Scientist: How does a binder grip a mostly helical surface where greasy side chains lie among polar and charged ones? It has to cover the former without leaving the latter short of partners. Our target is an anti-sigma factor antagonist, and the binder is a helical miniprotein of 93 residues.

The target sequence is: MQKDDPLQVDVRDGSAAGTRIYQITGPITLPNLFTFQDSMRQGEPPQLAILDLTQVPYMDSAGMGSIINYFTHCQRRGIKLVIAGVSARVSELFKMTGVDTLIPMKDSIEAAEGLV

The starting binder is: NFALYFRIFLILLRLLLMSLPEGARRGDMDEVLREWRNQLDSSDRNLREAVEDSDDDDEEKERKLERIDAHFRILDDIIREYEREQRRRRRRR

The predicted pose of the binder on its target:
Amino acid sequence: MQKDDPLQVDVRDGSAAGTRIYQITGPITLPNLFTFQDSMRQGEPPQLAILDLTQVPYMDSAGMGSIINYFTHCQRRGIKLVIAGVSARVSELFKMTGVDTLIPMKDSIEAAEGLV
Amino acid sequence: NFALYFRIFLILLRLLLMSLPEGARRGDMDEVLREWRNQLDSSDRNLREAVEDSDDDDEEKERKLERIDAHFRILDDIIREYEREQRRRRRRR
Repeated sequence: MQKDDPLQVDVRDGSAAGTRIYQITGPITLPNLFTFQDSMRQGEPPQLAILDLTQVPYMDSAGMGSIINYFTHCQRRGIKLVIAGVSARVSELFKMTGVDTLIPMKDSIEAAEGLV
Repeated sequence: NFALYFRIFLILLRLLLMSLPEGARRGDMDEVLREWRNQLDSSDRNLREAVEDSDDDDEEKERKLERIDAHFRILDDIIREYEREQRRRRRRR
């Protein structure tokens, strides 16, 4: 277990003040769940958090639970959460489990920022 | 918002039930059970906080707390049974 973690979280600012973009690369699964969770909670809380999942090829059930956990974190702190981009595989998993009924999903970061 | 967090709880329940067979097959059931106990404890706390922060009167708040208790008692029993089975499987071959 403890070699290289394929999950990577890249953090950058969005176009508007208070917008943060979390670009996730790699699968979100039980072995790397703490890395994902810790990365998403560092620093000052944003007003809008955009979770870019375009480079996430797969999640297991714990990974999807962690997305919901982050949504709950955002709800409690007044952070708006939007998912920008999902692979076809992850989209099917979200629909199958009902995750897509909780979290707004947009086709692009621009749409998630409300620039349209 | 009690209705929102109860919806979240039901989705988490579905995900938990999906993850138990995965853990059994992969042999990482201890990690699966620990993660889901943490998730369910968090969901329980959010539900109770939503009740406390609501505009409901005392009788409605008590009714909602009883619903939370009833659901989580059953789930805790399920998780404990899997935990007991994992301890038995750790014995020598």

Colleague: None of these binders has been made or assayed, so every structure and binding effect is a prediction. Each variant carries mutations in the binder and is compared with the template, the best design so far.

Scientist: What does I8D/E22P do?

Colleague: Predicted binding is greatly reduced, and no reliable complex emerges. In the template's first helix, I8 rests against target F71 and L102, while E22 hydrogen-bonds to target S61, close to the like-charged D60. Aspartate would put charge in a greasy patch, and proline would remove a hydrogen bond and might distort the helix. Either could be responsible.

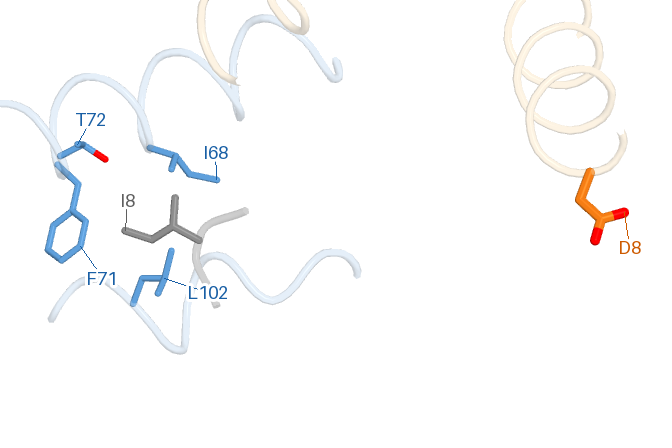
I8D overlaid on the template's pose, with the old side chain gray, the new one orange, and target I68, F71, T72 and L102 blue. The close-ups each come from a single predicted structure, whose polar contacts are dashed; a bond that most other predictions lack is treated as absent in the text.

Scientist: And N46Q/E49Y, in the second helix?

Colleague: That is predicted to be strongly deleterious, with the binder's placement uncertain. Both original residues engage target R76, N46 by a hydrogen bond and E49 by a salt bridge. Tyrosine lacks the complementary charge, and glutamine's extra length may misplace its amide.

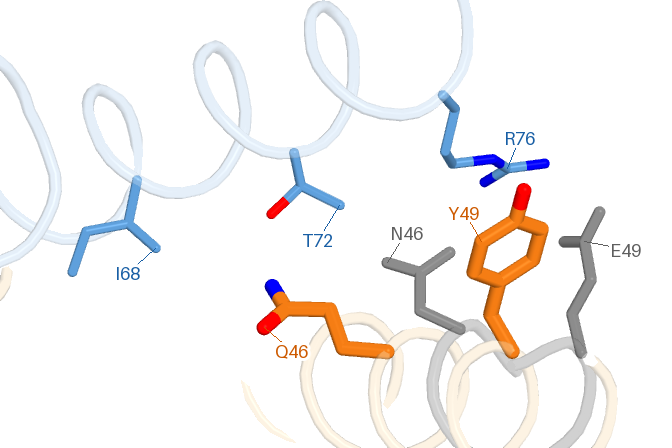
N46Q/E49Y overlaid on the template's pose, near target I68, T72 and R76.

Scientist: How does L4F/E35M fare?

Colleague: Predicted binding is reduced. Binder F4 keeps target Q75 and adds F71, while M35 reaches beyond target L30 and L33 to F34 and A62. However, binder E49 loses its salt bridge to target R76, which may outweigh the extra nonpolar contact.

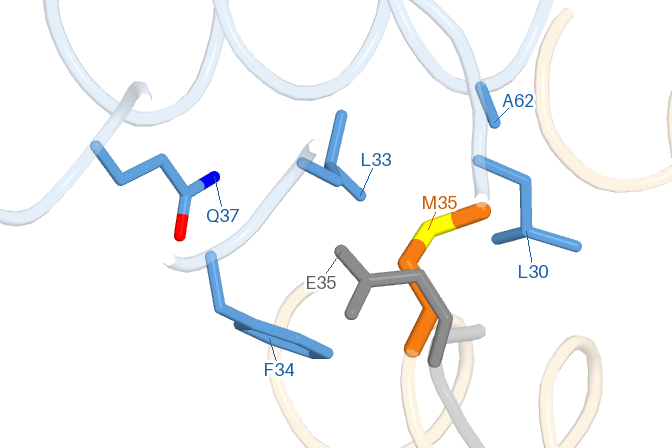
E35M among target L30, L33, F34 and A62.

Scientist: What about D28M/E35L?

Colleague: It is predicted to be highly deleterious, and gives no dependable pose. Binder D28 only grazes target L30, and E35 lies against target L30 and L33. Hydrophobic replacements might seem suited to those leucines, so the contacts leave this result unexplained.

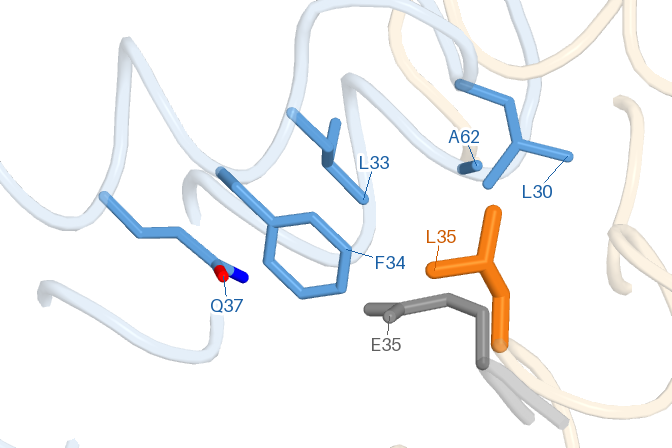
E35L overlaid on the template's pose, beside target L30, L33 and F34.

Scientist: What happens with R7F/Q39E?

Colleague: Predicted binding is sharply reduced, without a convincing complex. Phenylalanine cannot replace the hydrogen bond from binder R7 to the backbone of target T101. Binder Q39 skims target Q37, G65, S66 and N69, where a glutamate might lose water without finding a positive partner.

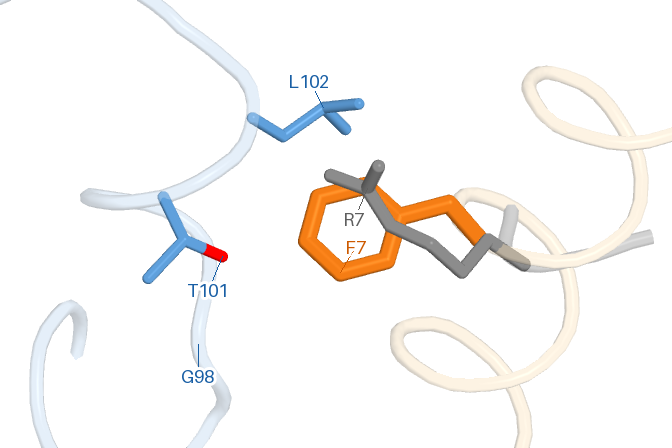
R7F beside target G98, T101 and L102.

Scientist: And I11V/R14K?

Colleague: This pair is predicted to be beneficial and becomes the template. Binder V11 retains isoleucine's contacts with target I68, G98 and L102 and adds V99. K14 still leans on target T97, though without arginine's hydrogen bond to its backbone, and binder R7 now touches target L102. Smaller side chains may let the helix settle more snugly, but the two mutations' effects are not separated here.

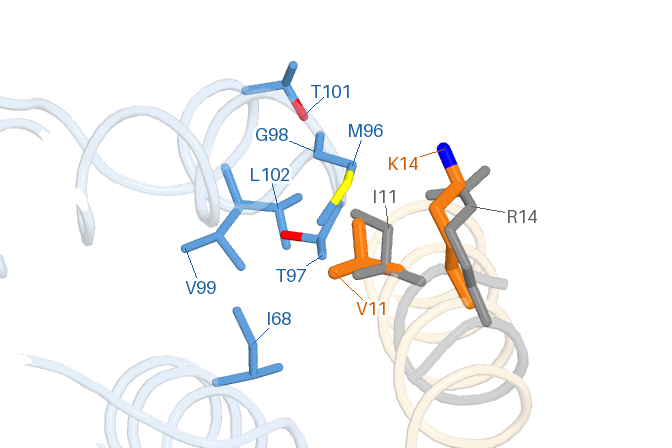
I11V/R14K with target I68, T97, G98, V99 and L102.

Scientist: What comes of V32A/N46D?

Colleague: Predicted binding is much reduced, and the docking is uncertain. Binder V32 just brushes target L30, and N46 hydrogen-bonds to target R76. Aspartate ought to suit an arginine, so these contacts offer no clear cause.

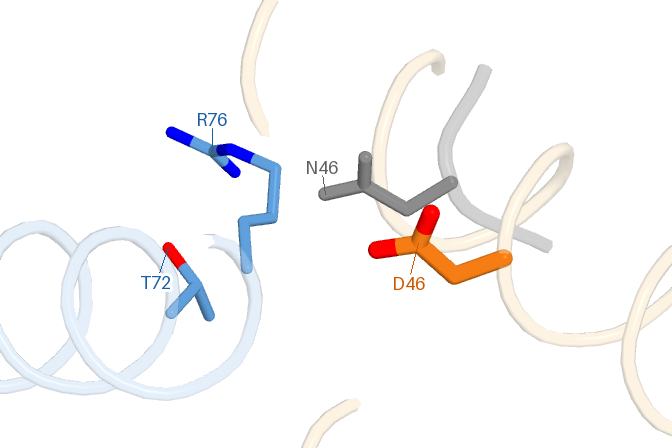
N46D near target T72 and R76.

Scientist: How about K14R/Q39L?

Colleague: The variant is predicted to be strongly deleterious. The restored R14 contacts target T97 as lysine does, and L39 sits more firmly on target G65 and N69 than glutamine. Leucine may cover polar groups without satisfying them, although the contacts show no obvious loss.

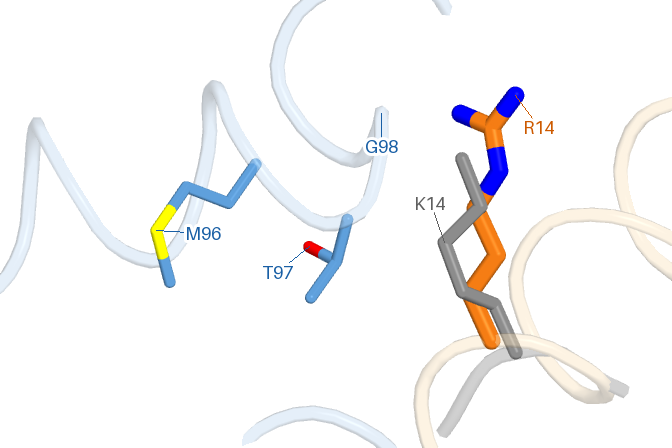
K14R beside target M96, T97 and G98.

Scientist: What does A3E/Q39M give?

Colleague: Predicted binding is greatly improved, and both mutations join the template. Where glutamine hardly engages, M39 lies against target L33, G65 and S66 and makes a backbone hydrogen bond with N69. Binder W36 now meets target A62 and G65, and binder S42 hydrogen-bonds to target N69. Binder L4 loses its contact with target Q75, and binder R7 its bond to target T101.

Glycine leaves room on a helix surface, and flexible, unbranched methionine may fill the space over target G65 better than branched leucine or polar glutamine and glutamate. Binder position 3 has no persistent target contact before or after, though a contribution from A3E cannot be excluded.

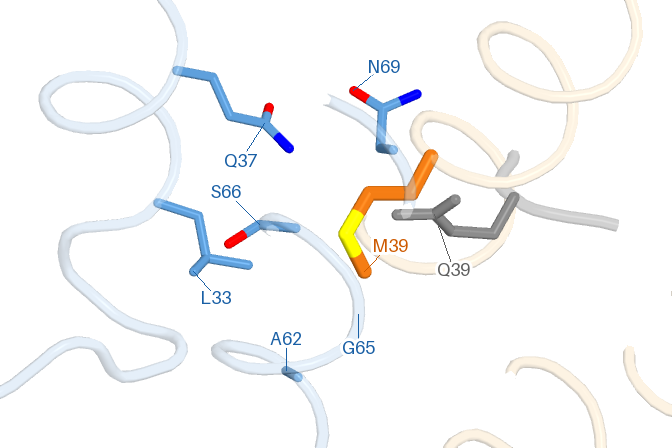
Q39M among target L33, A62, G65, S66 and N69.

Scientist: And N46S/L47Q?

Colleague: It is predicted to be severely deleterious, leaving no trustworthy pose. In this template, N46 hydrogen-bonds to target T72 and nestles against T72, H73 and R76, while L47 covers target T72 and Q75. Serine may be too short, and glutamine too polar, to maintain that fit.

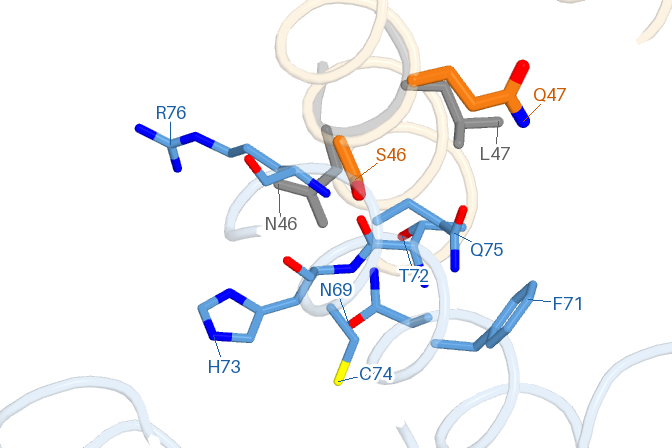
N46S/L47Q overlaid on the template's pose, near target T72, H73, Q75 and R76.

Scientist: What is the effect of N46D/R80A?

Colleague: Predicted binding is essentially unchanged, so the template stays. D46 preserves asparagine's contacts and adds a hydrogen bond to the backbone of target H73, while binder position 80 has no lasting contact either way. Gains elsewhere include a salt bridge from binder R26 to target D60, but binder L47 leaves target Q75. Aspartate's tolerance here casts suspicion on V32A in the earlier pair, although that template differs.

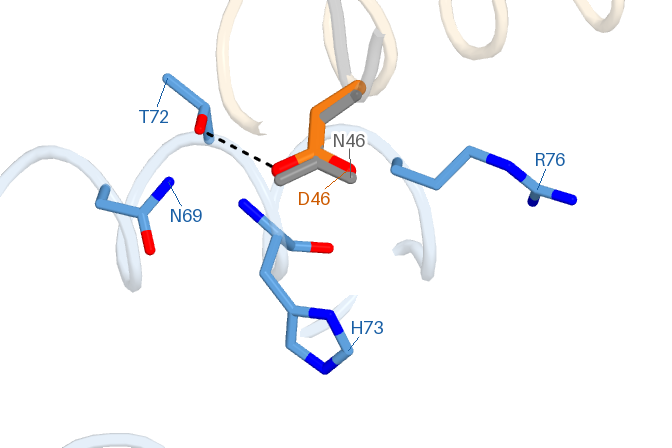
N46D with target N69, T72, H73 and R76.

Scientist: How does L15I/S42E turn out?

Colleague: Predicted binding is greatly reduced. I15 keeps target M64 and T97 and adds S61, while E42 keeps the hydrogen bond to target N69 and gains a salt bridge to target R41. Yet binder W36 loses target A62 and G65, and binder K14 loses the template's hydrogen bond to the backbone of target M96. Branching near the backbone at 15, or added length at 42, may unseat these neighbors.

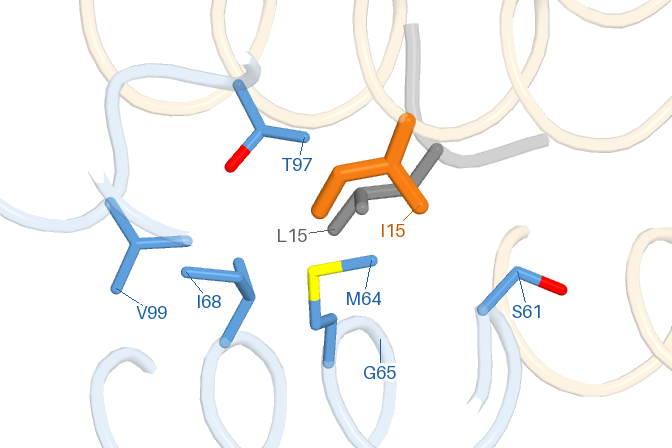
L15I beside target S61, M64 and T97.

Scientist: What about I8Y/V32I?

Colleague: That pair is predicted to be highly deleterious. Y8 adds target I68 and T72 to the existing F71 and L102 contacts, and I32 presses more fully on target L30. Binder K14 again loses its bond to target M96, so the added bulk may displace the first helix.

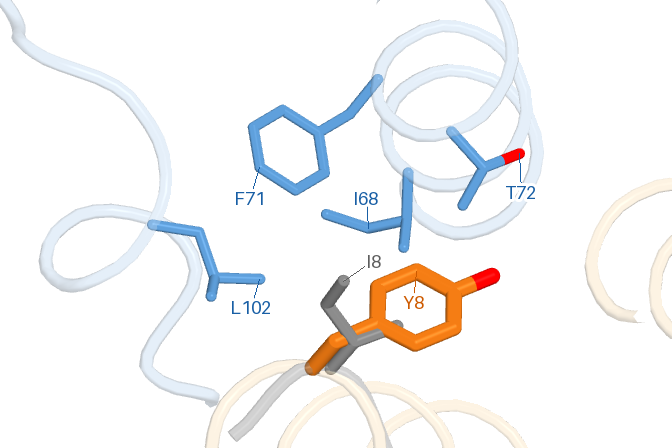
I8Y among target I68, F71, T72 and L102.

Scientist: And E35A/N46D?

Colleague: It is predicted to be roughly neutral and is not carried forward. Alanine loosens the contact of binder position 35 with target L30, which binder E31 also leaves. D46 retains asparagine's contacts, adding a hydrogen bond to the backbone of target H73 and a salt bridge to R76. These and other shifts may offset each other, or each may matter little.

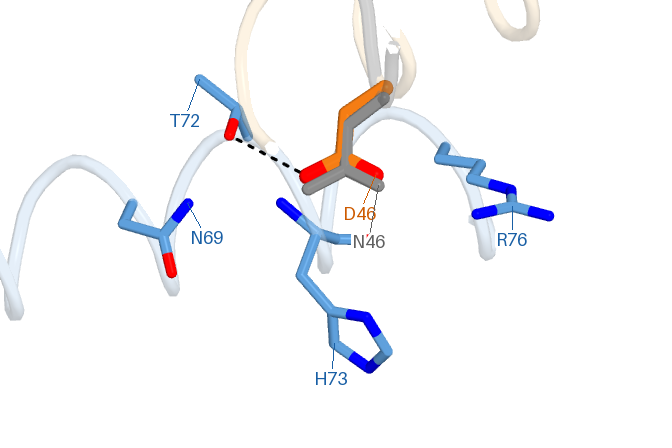
N46D facing target T72, H73 and R76.

Scientist: What happens with V11M/N46S?

Colleague: Predicted binding is strongly reduced. M11 touches the same target residues as valine, and the first helix gains contacts elsewhere, but binder K14 and M18 both come away from target T97. S46 loses the hydrogen bond to target T72 and scarcely reaches T72 or R76. Methionine may be too large for its place, serine too small, or both.

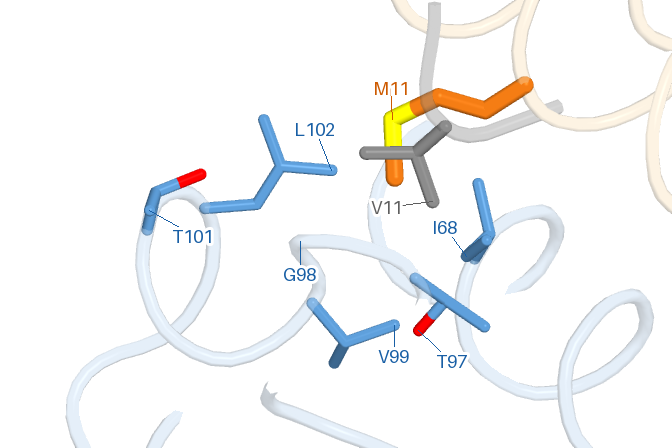
V11M near target I68, T97, G98, V99 and L102.

Scientist: How does N46K/L47G fare?

Colleague: It is predicted to be severely deleterious, with no well-defined complex. Lysine would replace the amide that bonds to target T72 with a positive charge near target R76. Glycine removes the side chain covering target T72 and Q75 and may also loosen the binder's helix.

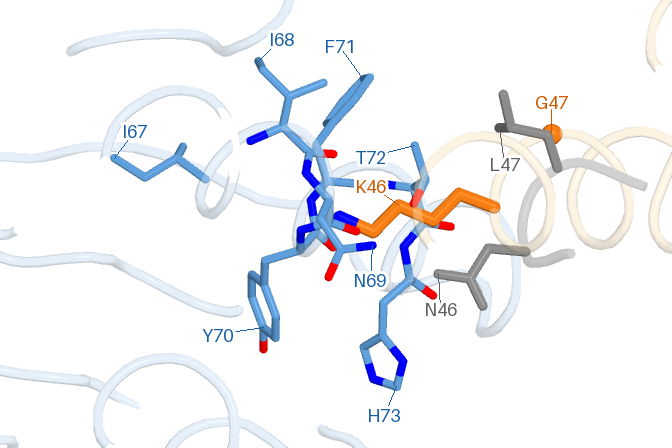
N46K/L47G overlaid on the template's pose, near target N69, F71, T72 and H73.

Scientist: Which design comes out best overall?

Colleague: The one carrying A3E/I11V/R14K/Q39M, which has a confidently modelled interface and greatly improved predicted binding over the start.

Its sequence is: NFELYFRIFLVLLKLLLMSLPEGARRGDMDEVLREWRNMLDSSDRNLREAVEDSDDDDEEKERKLERIDAHFRILDDIIREYEREQRRRRRRR

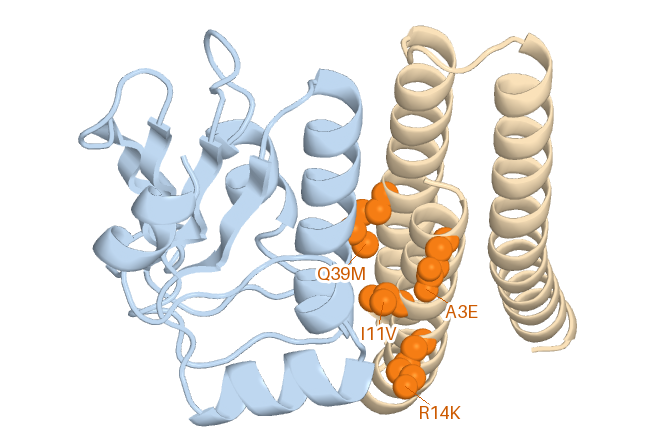
The final complex, with the target pale blue, the binder pale orange and the side chains of A3E/I11V/R14K/Q39M as orange spheres.

Scientist: So what does this target want from a binder?

Colleague: The predictions favor closely fitted side chains on two helices, though paired mutations make individual preferences tentative. On the first, modest aliphatic residues, I8, V11, L12 and L15, cover the target patch of M64, I68, F71, V99 and L102, with binder K14 and M18 against target T97.

On the second, they favor flexible, nonpolar M39 beside W36, over target G65, and small polar S42 and S43 bonding to target N69. Binder position 46 suits asparagine or aspartate, which reach target T72. Nearby, nonpolar L47 covers target T72 and Q75, and acidic E49 pairs with target R76.

The predictions argue against charge or a bulky ring at binder position 8, a long side chain at 11, serine or lysine at 46, and giving up L47 or E49. They also warn against pursuing extra contact alone: several variants touch more of the target locally, lose interactions elsewhere, and are predicted to bind less well.